# Editing a minibinder against a Lactococcus LXG domain-containing protein

The target is an LXG domain-containing protein from Lactococcus, and the sequence used may represent just one domain. Its binding site is largely helical, with nonpolar side chains flanked by charged ones. A 73-residue minibinder lies against it using two helices.

Target sequence: MKIKDNYERLQVRAGIDNVEKSLFETRTHLSGAISRTNFGSSGSKELQEAHTAFKAVDGLLYEATRELRDIEDMF

Starting binder: DDDDEDESYLRFPLLIVIAYLAQAAKDVTAVARDFAATDGDPPEFFELASRLKRVLKRFLRMIRLARRSAEKD

Co-folded model of the target and the binder:
């Protein structure tokens, strides 16, 4: 670790932390949507489609969090 | 032209890419917050989920750009 690299390292980690906080907030909102649409075969077709879409979104958020963690680990 | 800026021959410094990610994360959160304030029927849920999915796919593309930038340093 070099002295001039330390400034960049701290800024990168701070920026990624800020992004991760936003993603966590997003997943909190999404959790409600998943719960409000989670009726399985008892729900209407439209409700099942919405639930599937929200689950797909949650998967993308998980993937984004993983990618950001991988970047942070390089610093 | 927004479409040309993210792939060309340019290598963005990592800190600049992270600043764009912070802004994009606010956009994703804003869409999710807008959904949380909605009292809509099930068809509206699907439309809102589709909006969020589209915004998030753009966001993921920006993250992958940042990762490529970090690997080159």
């Amino acid at each position: 670790m070099k002295i001039k690299d330390n400034y960049e390292r701290l800024q990168v980690r701070a920026g990624i932390d800020n992004v991760e906080k936003s993603l966590f907030e997003t997943r909190t909102h999404l959790s409600g949507a998943i719960s409000r649409t989670n009726f399985g075969s008892s729900g209407s077709k439209e409700l099942q489609e919405a639930h599937t879409a929200f689950k797909a979104v949650d998967g993308l958020l998980y993937e984004a969090t993983r990618e950001l963690r991988d970047i942070e680990d390089m610093f | 032209d927004d479409d040309d800026e993210d792939e060309s021959y340019l290598r963005f410094p990592l800190l600049i890419v992270i600043a764009y990610l912070a802004q994009a994360a606010k956009d994703v959160t804003a869409v999710a917050r807008d959904f949380a304030a909605t009292d809509g029927d099930p068809p509206e849920f699907f439309e809102l989920a589709s909006r969020l999915k589209r915004v998030l796919k753009r966001f993921l593309r920006m993250i992958r750009l940042a990762r490529r930038s970090a690997e080159k340093d």

All structures and binding outcomes here are computed predictions, and none comes from an assay. Each round edits the best design so far, and edits are carried forward only when they improve on it. Edited positions always belong to the binder.

## Round 1: Lys53Arg + Leu56Lys

In the binder's second helix, Lys53 rests on target Val57, and Leu56 on target Val57, Leu60 and Leu61. Relative to the starting design, this variant is predicted to bind far worse. No reliable pose emerges. A likely cause is the cost of burying lysine's charge in a nonpolar patch, though Arg53 may contribute.

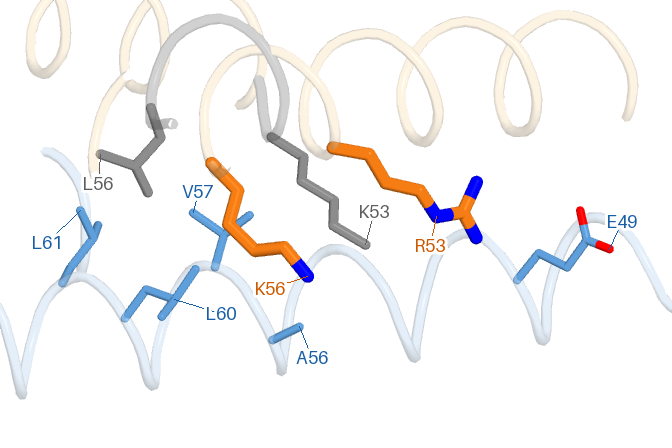
Leu56Lys + Lys53Arg near target Val57, Leu60 and Leu61, with old side chains gray, new ones orange and target residues blue. Here and below, any dashes link polar atoms that lie close in one sampled model; some don't hold up in repeat predictions, and the text doesn't count them.

## Round 2: Ala25Leu + Phe35Tyr

In the first helix, Ala25 touches target Val19, while Phe35 meets target Ala33 and Phe54. The variant is predicted to be a weaker binder than the best design so far. Its placement is uncertain. Both edits add bulk, so crowding is plausible at either position.

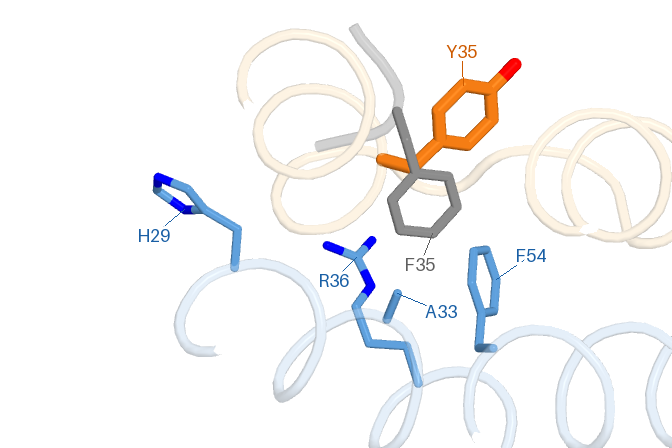
Phe35Tyr beside target His29, Ala33, Arg36 and Phe54.

## Round 3: Phe12Ala + Arg67Lys

Loop residue Phe12 has no consistent target contact. Arg67, in the second helix, forms salt bridges with target Glu67 and Asp70 and touches Ile71. Against the target, the variant is predicted to perform on par with the best design so far. Lys67 keeps those contacts and reaches target Met74, while binder Ala70 loses target Phe75. Either positive side chain appears to suit this acidic patch.

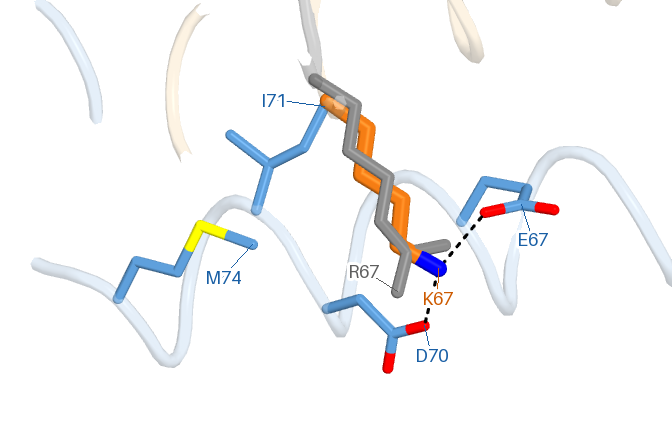
Arg67Lys with target Glu67, Asp70, Ile71 and Met74.

## Round 4: Phe35Tyr + Pro42Val

Phe35 lies against target Ala33 and Phe54, and Pro42, early in the second helix, against target Glu46 and Leu47. With these edits, predicted binding goes down. Both replacements keep their partners and Tyr35 adds target Arg36, but binder Phe46 loses target Ala53. Tyr35 has now appeared in two variants predicted to be weaker, suggesting an unwelcome hydroxyl, although it is never tested alone.

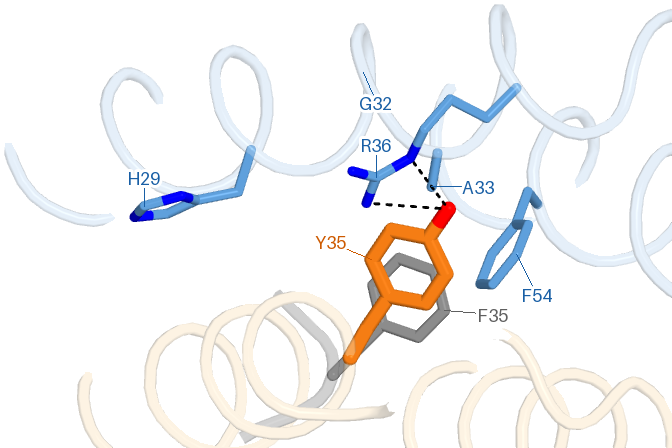
Phe35Tyr among target His29, Gly32, Ala33, Arg36 and Phe54.

## Round 5: Phe45Tyr + Leu56Tyr

In the second helix, Phe45 contacts target Arg36, Thr37 and Phe54, and Leu56 covers target Val57, Leu60 and Leu61. Relative to the best design so far, the variant is expected to bind worse. The model finds no dependable arrangement. A buried hydroxyl at 45 or an oversized ring at 56 could be responsible.

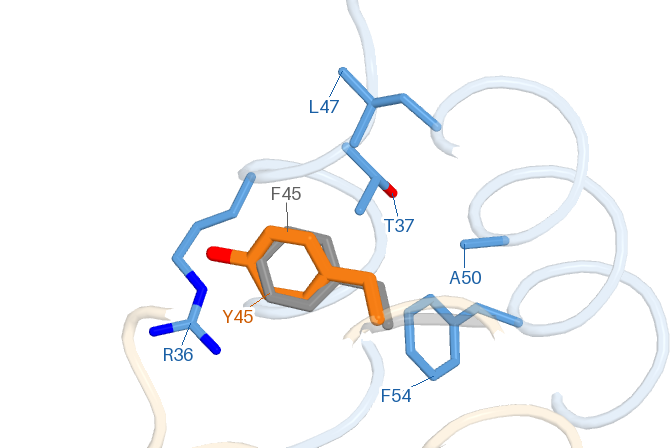
Phe45Tyr near target Arg36, Thr37, Leu47, Ala50 and Phe54.

## Round 6: Lys53Glu + Leu56His

Lys53 and Leu56 share target Val57, with Leu56 also reaching Leu60 and Leu61. This variant is expected to be a much weaker binder than the best design so far. Its pose is unresolved. Histidine's polar ring may suit the patch poorly, but the charge reversal at 53 is another candidate.

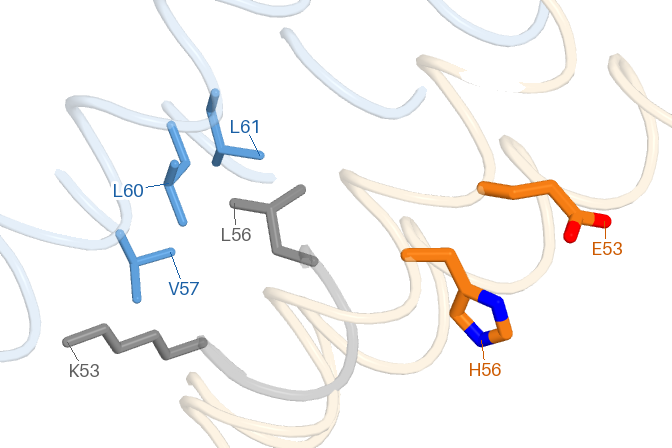
Leu56His + Lys53Glu beside target Val57, Leu60 and Leu61.

## Round 7: Thr38Asp + Leu56Val

Thr38, in the loop between the helices, grazes target Arg36. Leu56 sits on target Val57, Leu60 and Leu61. In the prediction, the variant performs about as well as the best design so far. Val56 retains these partners, suggesting that a smaller nonpolar side chain suffices. Asp38 makes a backbone hydrogen bond to target Arg36, while binder Pro42 loses its contacts and Phe45 trades target Phe54 for Leu47.

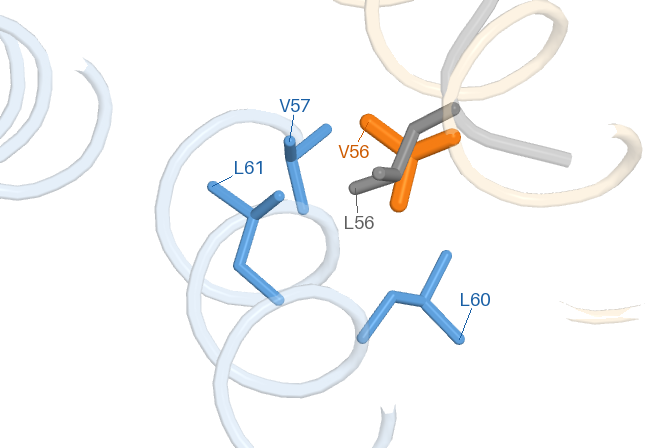
Leu56Val against target Val57, Leu60 and Leu61.

## Round 8: Gly40Gln + Phe46Tyr

Loop residue Gly40 only brushes target Arg36, while Phe46, in the second helix, lies across target Glu49, Ala50 and Ala53. Computed binding drops with this pair. The contacts are unchanged and do not explain the loss. The added hydroxyl or reduced loop flexibility might matter.

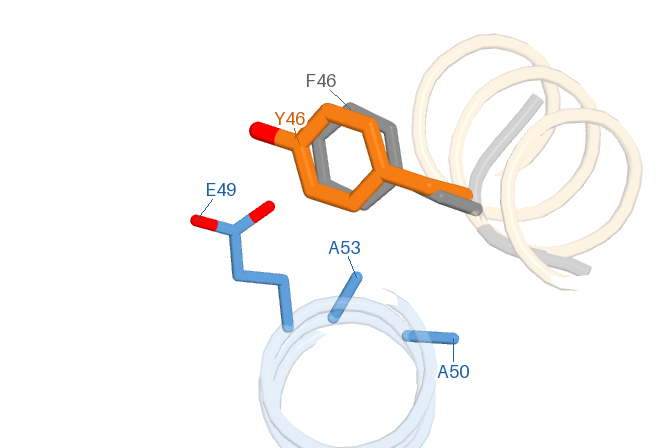
Phe46Tyr over target Glu49, Ala50 and Ala53.

## Round 9: Ile63Pro + Glu71Ala

Later in the second helix, Ile63 meets target Ala64, Glu67 and Leu68, and Glu71 touches target Met74. Compared with the best design so far, the variant is predicted to bind far worse. No trustworthy pose is found. Proline is the likelier cause, since it lacks the backbone amide hydrogen needed within a helix.

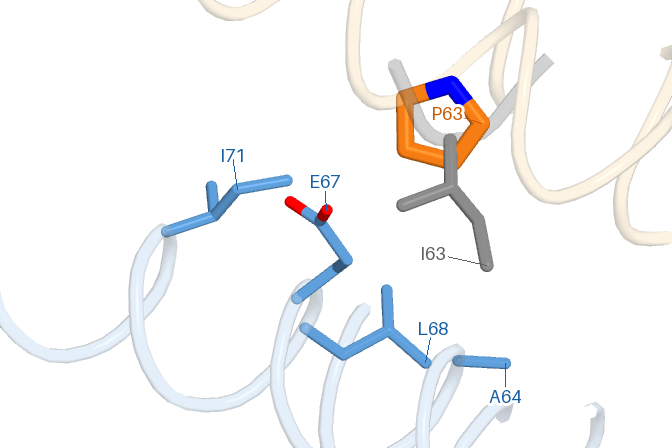
Ile63Pro, with the variant laid onto the earlier design's pose, near target Ala64, Glu67, Leu68 and Ile71.

## Round 10: Ala49Val + Ala70Glu

Both alanines belong to the second helix: Ala49 faces target Ala53 and Phe54, and Ala70 faces target Phe75. The variant is a weaker predicted binder than the best design so far. Its position on the target is unclear. Branched valine may crowd a close approach, or glutamate may sit poorly against an aromatic ring.

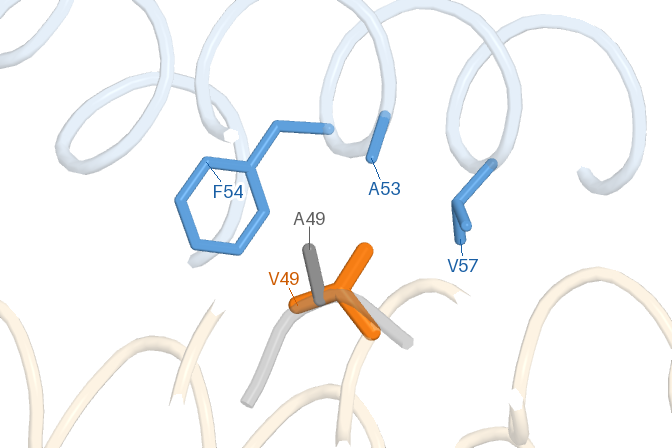
Ala49Val beside target Ala53, Phe54 and Val57.

## Round 11: Leu52Gln + Arg64Lys

In the second helix, Leu52 touches target Val57, and Arg64 forms salt bridges with target Glu63 and Glu67. Against the target, this variant is predicted to perform far better than the best design so far, and both edits are carried forward.

Gln52 still touches target Val57. Lys64 keeps the Glu63 bridge but now simply rests against Glu67. Elsewhere, binder Leu21 gains target Val19 and Phe35 gains target His29 and Leu30, while binder Ile18 loses target Val12 and Ile63 loses target Ala64. The local contacts do not explain so large a gain. The first helix may seat better, but neither edit can take sole credit.

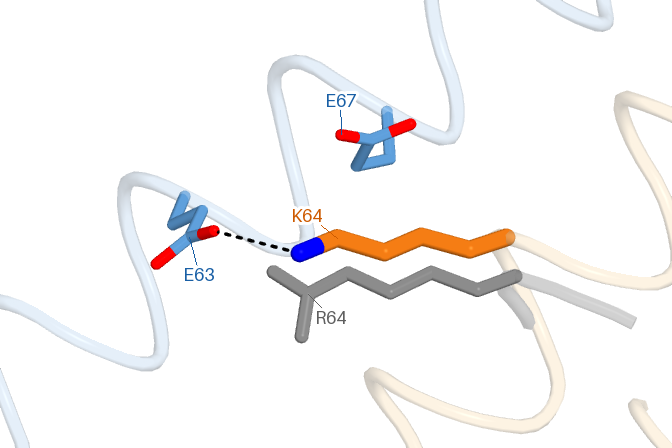
Arg64Lys facing target Glu63 and Glu67.

## Round 12: Arg11Thr + Ala70Leu

Loop residue Arg11 has no lasting target contact, and Ala70 sits by target Phe75. With these edits, modelled binding falls sharply. Leu70 adds target Ile71 and Met74, and Thr11 skims target Ile3, Glu8 and Val12. Binder Arg33 gains target His29 as Phe35 loses it. Extra contacts need not mean a better fit: as in round 10, a larger residue at 70 may be hard to accommodate, though losing Arg11 could also matter.

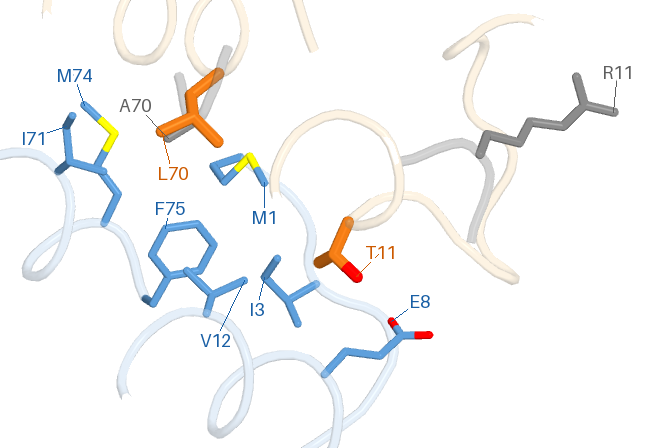
Ala70Leu + Arg11Thr with target Ile3, Glu8, Val12, Ile71, Met74 and Phe75.

## Round 13: Pro42Asp + Leu56Ala

Pro42 touches target Glu46 and Leu47, and Leu56 now contacts target Leu60 and Leu61. Relative to the best design so far, the variant is expected to bind about the same. Neither replacement holds a steady contact, and the pose shifts. Binder Phe59 gains target Leu61, while Phe46 and Ala49 lose target Ala53 and Lys57 loses target Leu60. Repacking may compensate, so position 56 seems able to shrink.

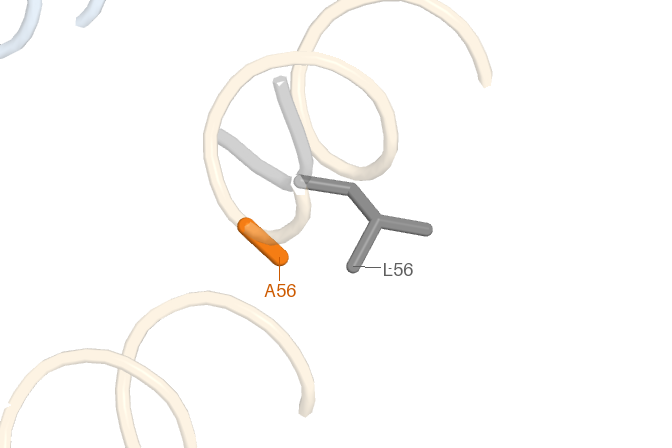
Leu56Ala, with the old binder laid onto the new pose and no target residue close enough to draw.

## Round 14: Asp4Asn + Pro42Asp

Asp4, near the binder's amino terminus, has no stable target contact, whereas Pro42 meets target Glu46 and Leu47. The variant is expected to be a weaker binder than the best design so far. Neither new residue engages the target. Binder Phe46 moves from target Glu49 and Ala53 to Glu46 and Leu47, and binder Ala49 loses target Ala53. Aspartate may be repelled by target Glu46, but round 13 tolerated it, so any cost seems to depend on context.

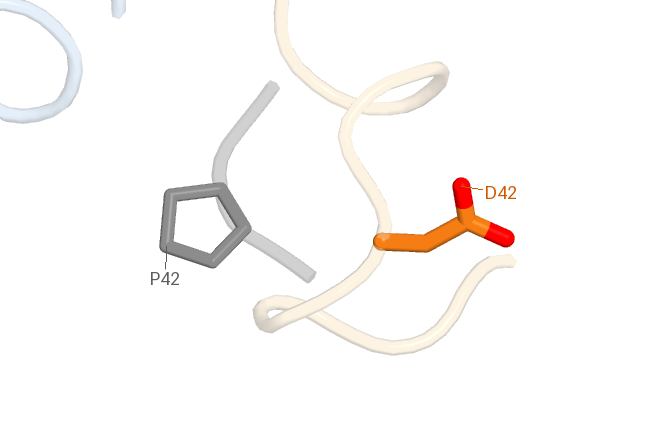
Pro42Asp, with the old binder laid onto the new pose and no target residue near enough to show.

## Round 15: Phe12Ala + Ile18Leu

Phe12 now touches target Glu8, and Ile18, in the first helix, lies on target Gly15. The variant's predicted performance is far worse than that of the best design so far. Ala12 makes no steady contact, Leu18 moves to target Val12 and Ile16, and binder Phe45 loses target Phe54. Round 3 tolerated Ala12, which points toward leucine's different shape, but Phe12 had no contact to lose then.

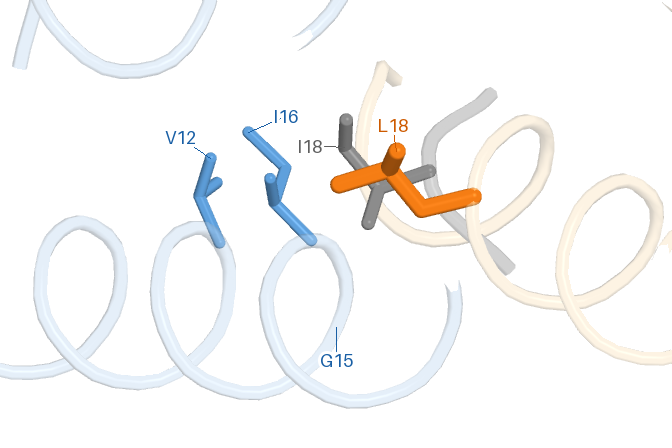
Ile18Leu near target Val12, Gly15 and Ile16.

## Round 16: Gln52Gly + Leu56Met

Gln52 rests on target Val57, and Leu56 on target Leu60 and Leu61. Predicted binding goes down with this pair. Met56 keeps both partners, but Gly52 scarcely reaches Val57, and binder Phe35 loses target His29. Glycine may loosen the helix as well as remove packing, although methionine could share the cost.

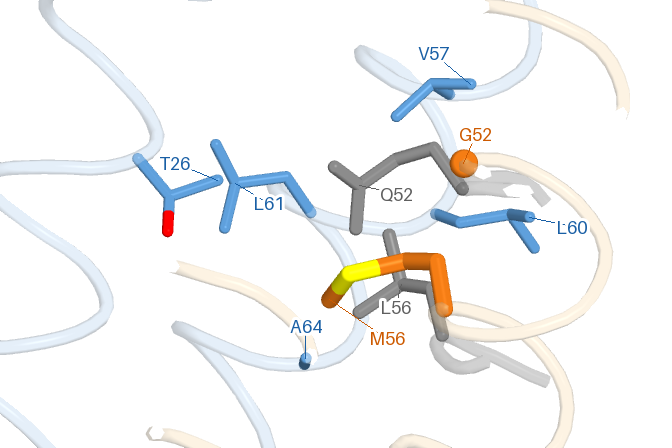
Leu56Met + Gln52Gly near target Thr26, Val57, Leu60, Leu61 and Ala64.

## Round 17: Leu15Lys + Pro43Lys

Leu15, in the first helix, contacts target Gln11 and Val12, while Pro43, in the second, has only slight contact with target Glu46. Relative to the best design so far, the variant is predicted to bind better, and both edits are kept. Lys15 lies against target Glu8, and Lys43 remains at the fringe of Glu46. Binder Lys53 regains target Val57, while Arg67 loses its bridge to target Asp70. Both lysines bring positive charge near glutamates, a plausible benefit even though neither forms a salt bridge.

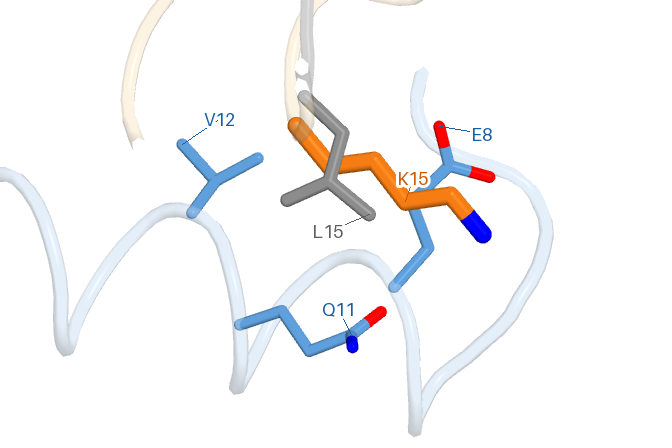
Leu15Lys beside target Glu8, Gln11 and Val12.

## The resulting design

The best design overall carries Leu15Lys + Pro43Lys + Leu52Gln + Arg64Lys. It is predicted to bind far better than the start, with a confidently modelled interface.

Final binder: DDDDEDESYLRFPLKIVIAYLAQAAKDVTAVARDFAATDGDPKEFFELASRQKRVLKRFLRMIKLARRSAEKD

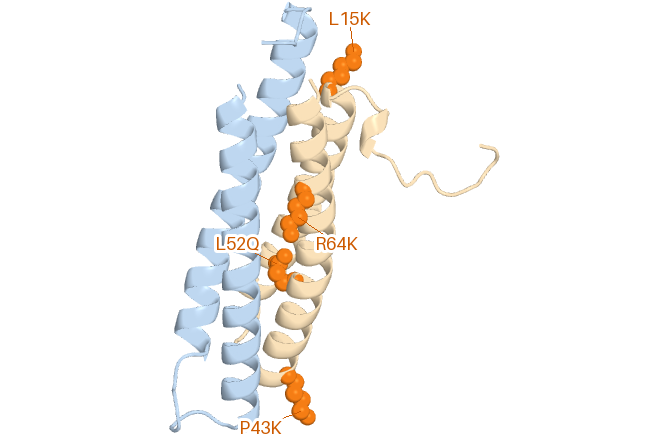
The whole final complex, with the target pale blue, the binder pale orange and side chains that differ from the start as orange spheres.

## What this target wants from a binder

The predictions favor a closely fitted nonpolar core. Binder Phe35, Phe45 and Ala49 gather around target Phe54, and Phe46 covers target Ala50 and Ala53. Binder Ile18, Leu21 and Ala25 follow target Gly15, Ile16 and Val19, while Leu56, Phe59, Leu60 and Ile63 pack against the target's leucines. Position 56 appears to accept valine or alanine too. Binder Thr29 hydrogen bonds to target Ser22 and Thr26, though it is never varied.

Around this core, the models favor positive side chains near target glutamates. Binder Arg33, Lys64 and Arg67 bridge to target Glu25, Glu63 and Glu67 respectively, and Lys15 and Lys43 sit near target Glu8 and Glu46. Glutamine at 52, together with Lys64, accompanies the largest predicted gain.

The predictions argue against enlarging the alanines at 25, 49 and 70, putting tyrosine at 35, 45 or 46, or swapping Ile18 for leucine. They also disfavor charged or ring-bearing residues at 56, and glycine or proline in the middle of the second helix. Because every edit comes in a pair, these preferences remain inferences about individual positions.